# Designing a minibinder against an HNH endonuclease motif protein

An arginine, long, positively charged and able to donate several hydrogen bonds, projects from a helix of the target, an HNH endonuclease signature motif containing protein from Eubacteriales. Beside it lies a glutamate, and beyond them a nonpolar stretch of proline, leucine and valine.

The target sequence is: MPQRVERPCRAHLCPNTTSNKNGYCDEHQALAVERRGSAYHRGYDKQWAKFRIRYLREHPLCVDCLDKPLPGEPVQPATEIHHIQKLRDRPDLKYHPDNLMALCHKHHSIRTARGE

The starting binder, 86 residues long, is: QHHPNSPFGRIRNRLIRIVRRLIRIVDRLIKIINEIIDFLLDLQENGDHENEGAIAKAHKAALRIRQTLVEILIELYSIKNALKAL

A model of the two together, with the target as the first chain:
């Protein structure tokens, strides 16, 4: 019957041992999540990149340009995806269409600058 | 700014309605070309090796057509905005 071998926790200077697959003791599972974030980021960047291409293909024009046209300013192509609810607050809505806006660089920067 | 019931205002409003109709048509064409792009991508993924060259050529053409339709859509909005400012 295979059992995971106990080994020193990977956290710096940690005295604990662990049989957890990721090598971090139960007290340092938050650090394991943080370090896994680099590998997670690589995988989700690829998934996000594919989603972004498809979303902007289906939403080719900046919605802020369309909703509030300014005199002398042309409607711009959408080049950015804006999350209405921030990813930090609602990571579960990352891909939800109701939480997404297609924006040009200008309007995306404006919303970001005002804390959105 | 012209009164909406003046002869000029009535002509302007009719032109705006025509431009809105054209916008709806181009929007539908973009949706259709996106469906064609999806179909061509599916054919590429499913490995029809005997027709790979033709599929790639069709995909490239579909991307060019889509880009042209988007540019037309931008210009139609430009026309609509200009008419509304009259």
């Amino acid at each position: 019957m295979p059992q995971r071998v106990e080994r020193p926790c990977r956290a710096h200077l940690c005295p604990n041992t662990t049989s957890n697959k990721n090598g971090y003791c139960d007290e340092h599972q938050a650090l394991a999540v943080e370090r896994r974030g680099s590998a997670y980021h690589r995988g989700y960047d690829k998934q996000w990149a594919k989603f972004r291409i498809r979303y902007l293909r289906e939403h080719p024009l900046c919605v802020d340009c369309l909703d509030k046209p300014l005199p002398g300013e042309p409607v711009q192509p959408a080049t950015e995806i804006h999350h209405i609810q921030k990813l930090r607050d609602r990571p579960d809505l990352k891909y939800h269409p109701d939480n997404l806006m297609a924006l040009c660089h200008k309007h995306h920067s404006i919303r970001t600058a005002r804390g959105e | 700014q012209h009164h909406p019931n003046s002869p000029f205002g009535r002509i302007r409003n009719r032109l705006i309605r025509i431009v809105r109709r054209l916008i709806r048509i181009v929007d539908r064409l973009i949706k259709i070309i996106n469906e064609i792009i999806d179909f061509l991508l599916d054919l590429q993924e499913n490995g029809d090796h005997e027709n790979e060259g033709a599929i790639a050529k069709a995909h490239k053409a579909a991307l060019r057509i889509r880009q042209t339709l988007v540019e037309i859509l931008i210009e139609l909005y430009s026309i609509k905005n200009a008419l509304k400012a009259l």

Every structure here, and every gain, loss or lack of effect, is computed rather than measured.

At the start, the binder's first helix presents N34 and D38 to target R57 and E58. On its second helix, R66 also meets target R57, while V70, L73, I74 and Y77 cover the nonpolar patch of target P60, L61, L66, V75 and P77. Each variant is made from the best design so far, called the working design, and compared with it.

## R to D at position 66

Binder R66 lies against target R57 and hydrogen bonds to its backbone. What happens when the binder's charge here is reversed?

Predicted affinity rises, and this variant becomes the working design. D66 only grazes target R57, but the binder shifts: its I37 now rests on that arginine, and its N34 trades a hydrogen bond to target E58 for another to target R57. Removing a positive charge beside the arginine probably lets the first helix settle around it.

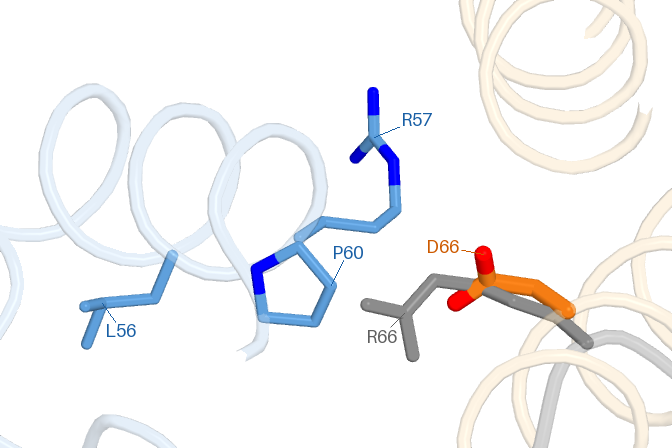
R to D at binder position 66, with the old side chain in gray, the new one in orange and target L56, R57 and P60 in blue. These views use one predicted model apiece and draw its polar contacts as dashes; the text counts only contacts that most of the models share.

## P to G at position 4, E to S at position 52, D to H at position 66

Binder P4, in a loop, and E52, on the second helix, have no lasting contact with the target, while D66 brushes target R57. How does replacing all three fare?

The combination is predicted to boost binding, and all three changes are carried forward. G4 and S52 stay out of the interface, whereas H66 lies against target R57 and hydrogen bonds to its backbone. Histidine may help by restoring these contacts with little charge, though this variant cannot separate its share from the others.

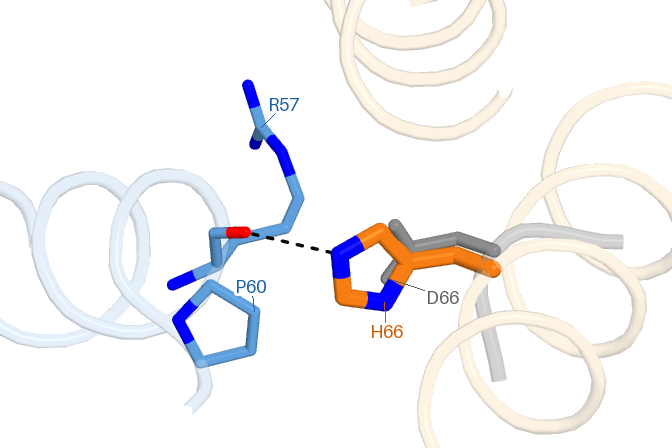
D to H at binder position 66, with target R57 and P60.

## D to E at position 38, Y to A at position 77, N to Q at position 81

Binder D38 forms a salt bridge with target R57, close to the like charge of target E58. Binder Y77 covers target L61, L66 and V75, and binder N81 just reaches that valine. What follows from lengthening two side chains and shortening the tyrosine?

Predicted affinity falls sharply. E38 keeps the salt bridge and adds contact with target R54, and Q81 skims target C65 and V75. A77 holds only target V75, so uncovering the two leucines is the likeliest cost, although the changes are tested together.

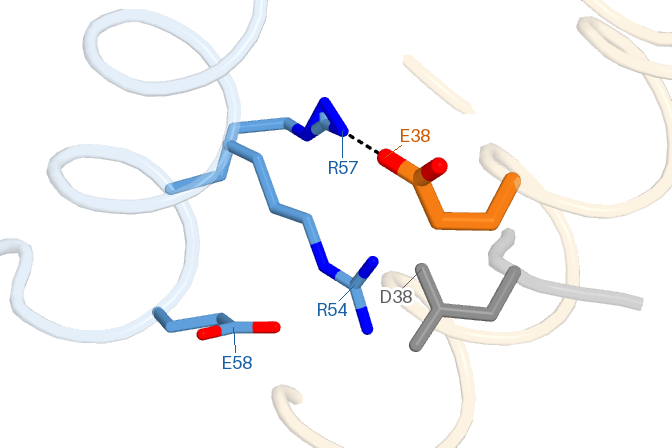
D to E at binder position 38, with target R54, R57 and E58.

## N to W at position 34

Binder N34 sits against target R57, hydrogen bonding to both its backbone and its side chain. What does a large aromatic ring do here?

The change is predicted to be very harmful. No reliable binding arrangement emerges, so the new contacts are unknown. Tryptophan probably cannot reproduce the small amide's hydrogen bonds, and it may crowd the site.

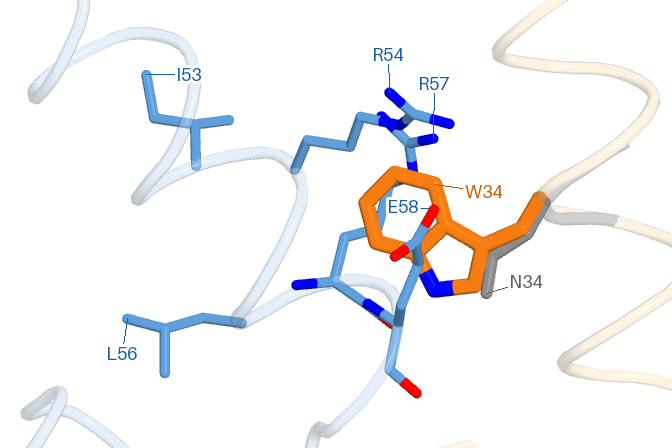
N to W at binder position 34, laid onto the earlier pose, with target I53, R54, L56, R57 and E58.

## N to I at position 34, D to K at position 38, L to A at position 73

Binder N34 and D38 make polar contacts with target R57, and binder L73 rests on target L61. How do a branched hydrocarbon, a reversed charge and a methyl group compare?

Together they are predicted to diminish binding. The binder moves, with I34 against target R57 and E58, K38 in a salt bridge with target E58, and A73 scarcely reaching target L61. The new charge pair apparently does not repay the lost bonds to the arginine and the thinner packing.

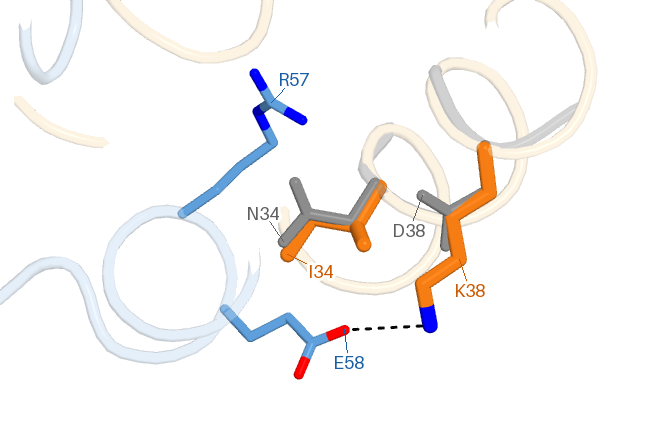
N to I at binder position 34 and D to K at position 38, with the old binder laid onto the new pose beside target R57 and E58.

## L to F at position 73, I to T at position 74, Y to H at position 77

All three binder residues touch target L61. I74 also meets target P77, and Y77 meets target L66 and V75. How does the patch respond to this new set?

Predicted affinity falls. Yet the old contacts persist, F73 adds target P60, and binder S78 gains a hydrogen bond to the backbone of target V75, so contacts alone do not explain the loss. The more polar T74 and H77 may suit a greasy surface less well.

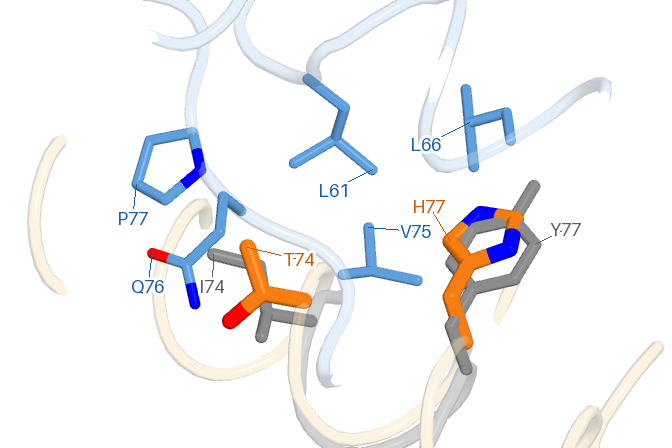
Y to H at binder position 77 and I to T at position 74, with target L61, L66, V75, Q76 and P77.

## N to H at position 34, I to Y at position 37, L to K at position 73

Binder N34 bonds to target R57, binder I37 leans on the same arginine, and binder L73 contacts target L61. What comes of introducing two rings and a charge?

This set is predicted to diminish binding greatly, and the binder can no longer be placed with confidence. Crowding around the arginine and a charge beside the leucine are both plausible causes, but neither is isolated.

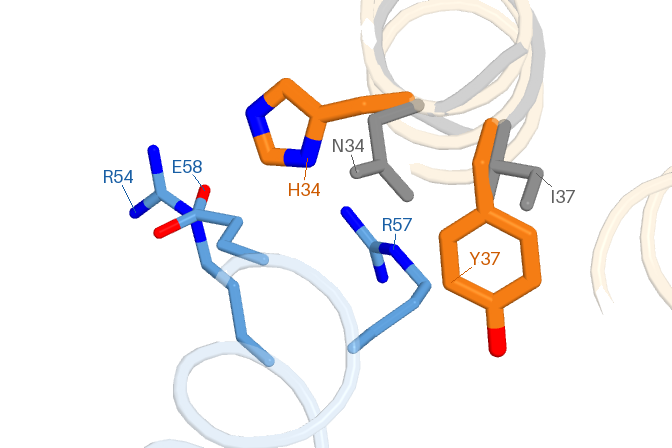
N to H at binder position 34 and I to Y at position 37, laid onto the earlier pose, with target R54, R57 and E58.

## Y to T at position 77

Binder Y77 spans target L61, L66 and V75. What is the effect of keeping a hydroxyl group but removing the ring?

The change is predicted to be harmful. The binder shifts, and T77 retains only target V75. Alanine loses the same leucine contacts, which suggests that reach across the patch matters here.

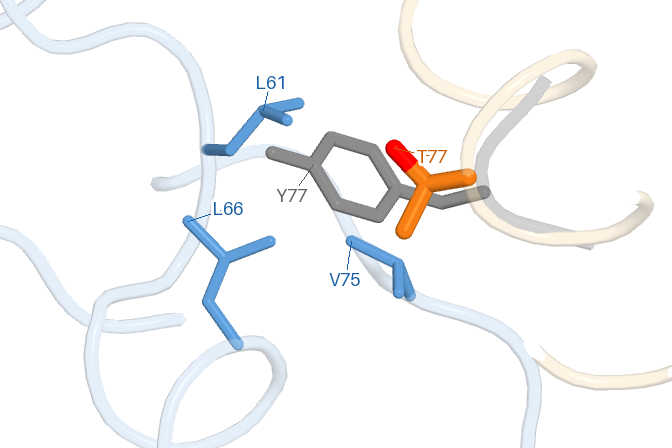
Y to T at binder position 77, with target L61, L66 and V75.

## H to R at position 66

Binder H66 contacts target R57 and hydrogen bonds to its backbone. How does the original arginine fare in the working design?

Predicted affinity falls steeply. R66 makes the same contacts as histidine, but binder I37 leaves target R57, and binder N34 swaps its bond to that side chain for one to target E58. Binder D38 is no longer close to target E58, a relief that evidently does not compensate. A positive charge at position 66 again seems to disturb the first helix's hold on the target arginine.

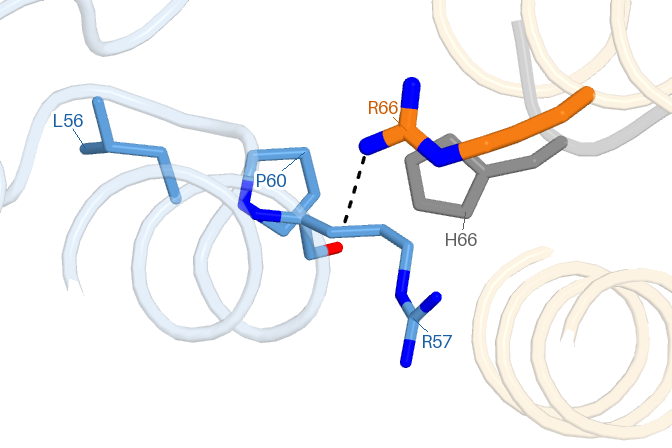
H to R at binder position 66, with target L56, R57 and P60.

## I to L at position 74

Binder I74 lies against target L61 and P77. Does moving the side chain's branch point matter?

The swap is predicted to be harmless but no real gain, so I74 stays. L74 keeps both contacts and adds target V75 and Q76. A hydrocarbon of this size seems sufficient in either shape.

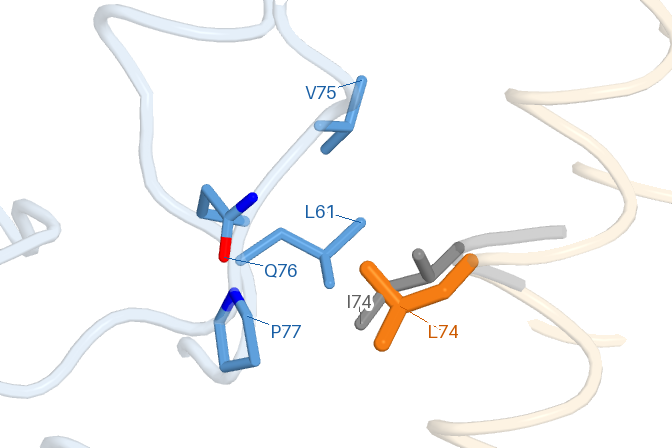
I to L at binder position 74, with target L61, V75, Q76 and P77.

## N to E at position 34

Binder N34 hydrogen bonds to the backbone and side chain of target R57. What happens when a longer, negatively charged residue takes its place?

Glutamate is predicted to be severely harmful, and it leaves no trustworthy pose. Although it could in principle pair with arginine, its carboxylate cannot donate a hydrogen bond to a backbone carbonyl, and target E58 may repel it.

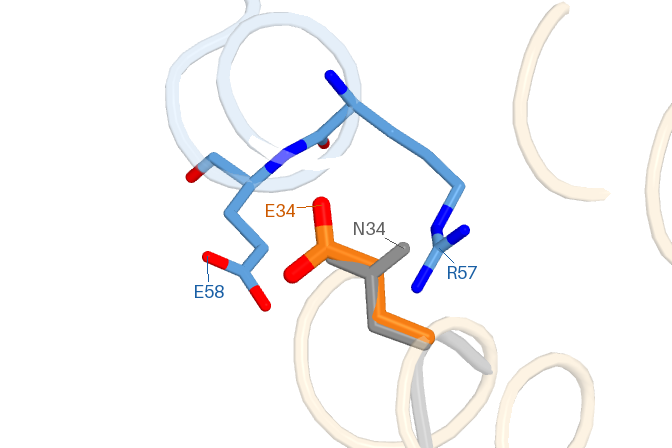
N to E at binder position 34, laid onto the earlier pose, with target R57 and E58.

## N to W at position 81

Binder N81, near the end of the second helix, makes only glancing contact with target V75. What does a much larger side chain do there?

Predicted affinity is about level, and N81 is kept. The binder shifts and W81 rests on target P69. This contact at the rim may be worth little, or the movement may offset it.

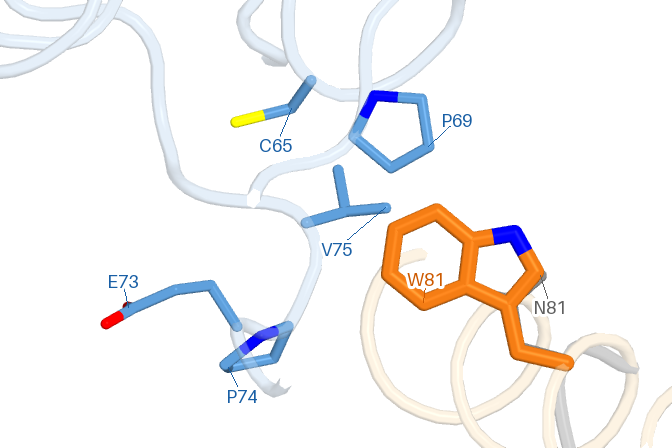
N to W at binder position 81, with the old binder laid onto the new pose beside target C65, P69, E73, P74 and V75.

## L to S at position 41

Binder L41, on the first helix, lightly brushes target R57. How does a small polar residue compare?

The change is predicted to be harmless, and the working design stays as it is. S41 has no persistent target contact, which suggests that the leucine's touch contributes little.

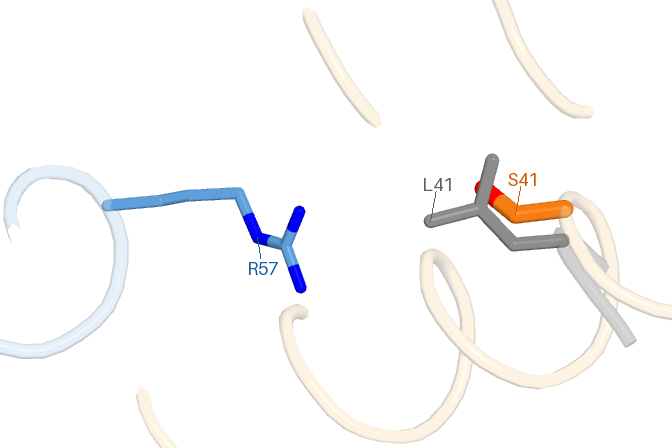
L to S at binder position 41, with target R57.

## Y to W at position 77

Binder Y77 lies across target L61, L66 and V75. What results from enlarging the ring system?

Predicted binding is essentially unchanged, so Y77 remains. W77 gives up target L61 but keeps target L66 and V75. A large, mostly nonpolar ring that reaches target L66 may be what counts, since threonine and alanine fall short and histidine is smaller and more polar.

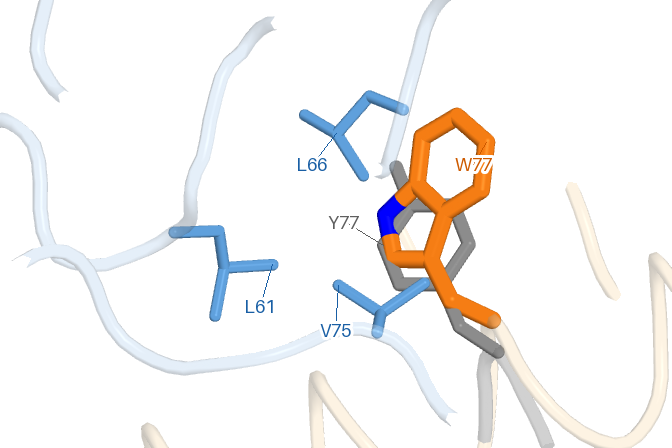
Y to W at binder position 77, with target L61, L66 and V75.

## N to G at position 34

Binder N34 nestles against target R57 and hydrogen bonds to it. What happens with no side chain at all?

Glycine is predicted to diminish binding. The binder moves, and G34 hardly meets target R57. The loss is smaller than with tryptophan or glutamate, suggesting that removing the amide has a cost and that bulk or negative charge adds to it. Glycine may also loosen the helix.

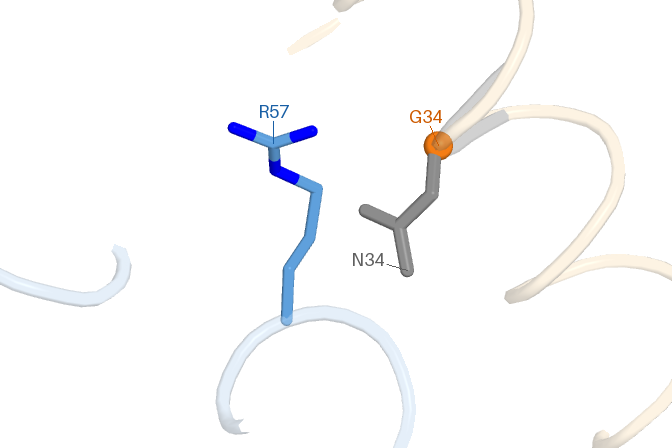
N to G at binder position 34, with the old binder laid onto the new pose beside target R57.

## L to V at position 41

Binder L41 only just reaches target R57. What does a shorter hydrocarbon do?

Predicted affinity holds steady, and the change is not adopted. Like serine, V41 makes no lasting target contact, so this position appears peripheral.

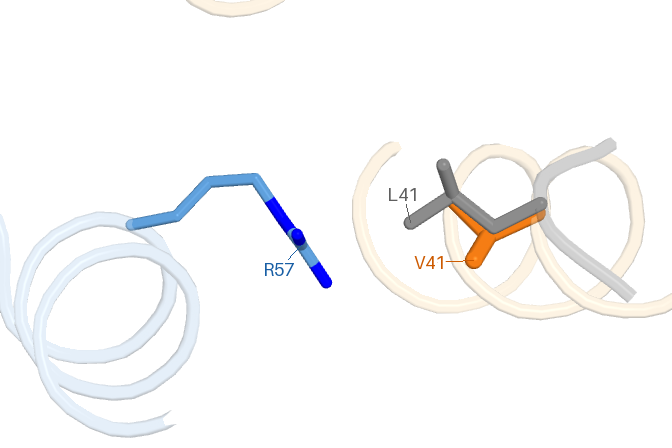
L to V at binder position 41, with target R57.

## The overall best design

The best design carries P to G at position 4, E to S at position 52 and R to H at position 66. Its predicted binding is far better than that of the start, and its interface is modelled with confidence.

Its sequence is: QHHGNSPFGRIRNRLIRIVRRLIRIVDRLIKIINEIIDFLLDLQENGDHENSGAIAKAHKAALRIHQTLVEILIELYSIKNALKAL

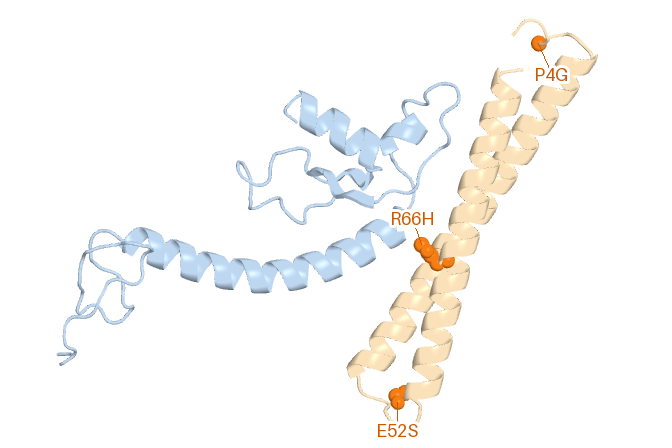
The whole final complex, with the target in pale blue, the binder in pale orange and the side chains that differ from the start as orange spheres.

## What this target wants from a binder

The predictions favor a binder that surrounds target R57, with a small amide at position 34 for hydrogen bonds, a hydrocarbon at 37 for packing, an acid at 38 for a salt bridge and histidine at 66 to meet the backbone. The evidence is strongest for binder N34, since every variant replacing it loses predicted affinity. Positions 37 and 38 are changed only alongside others.

On the nonpolar patch, they favor hydrophobic side chains: binder V70, which is never varied, on target P60, binder L73 on target L61, isoleucine or leucine at position 74, and tyrosine or tryptophan at 77. Binder positions 41 and 81 tolerate the single changes tried.

They disfavor arginine at binder position 66, a bulky, acidic or absent side chain at 34, a short one at 77 and, less certainly, added polarity facing the patch. Extra contacts alone do not reliably raise predicted affinity.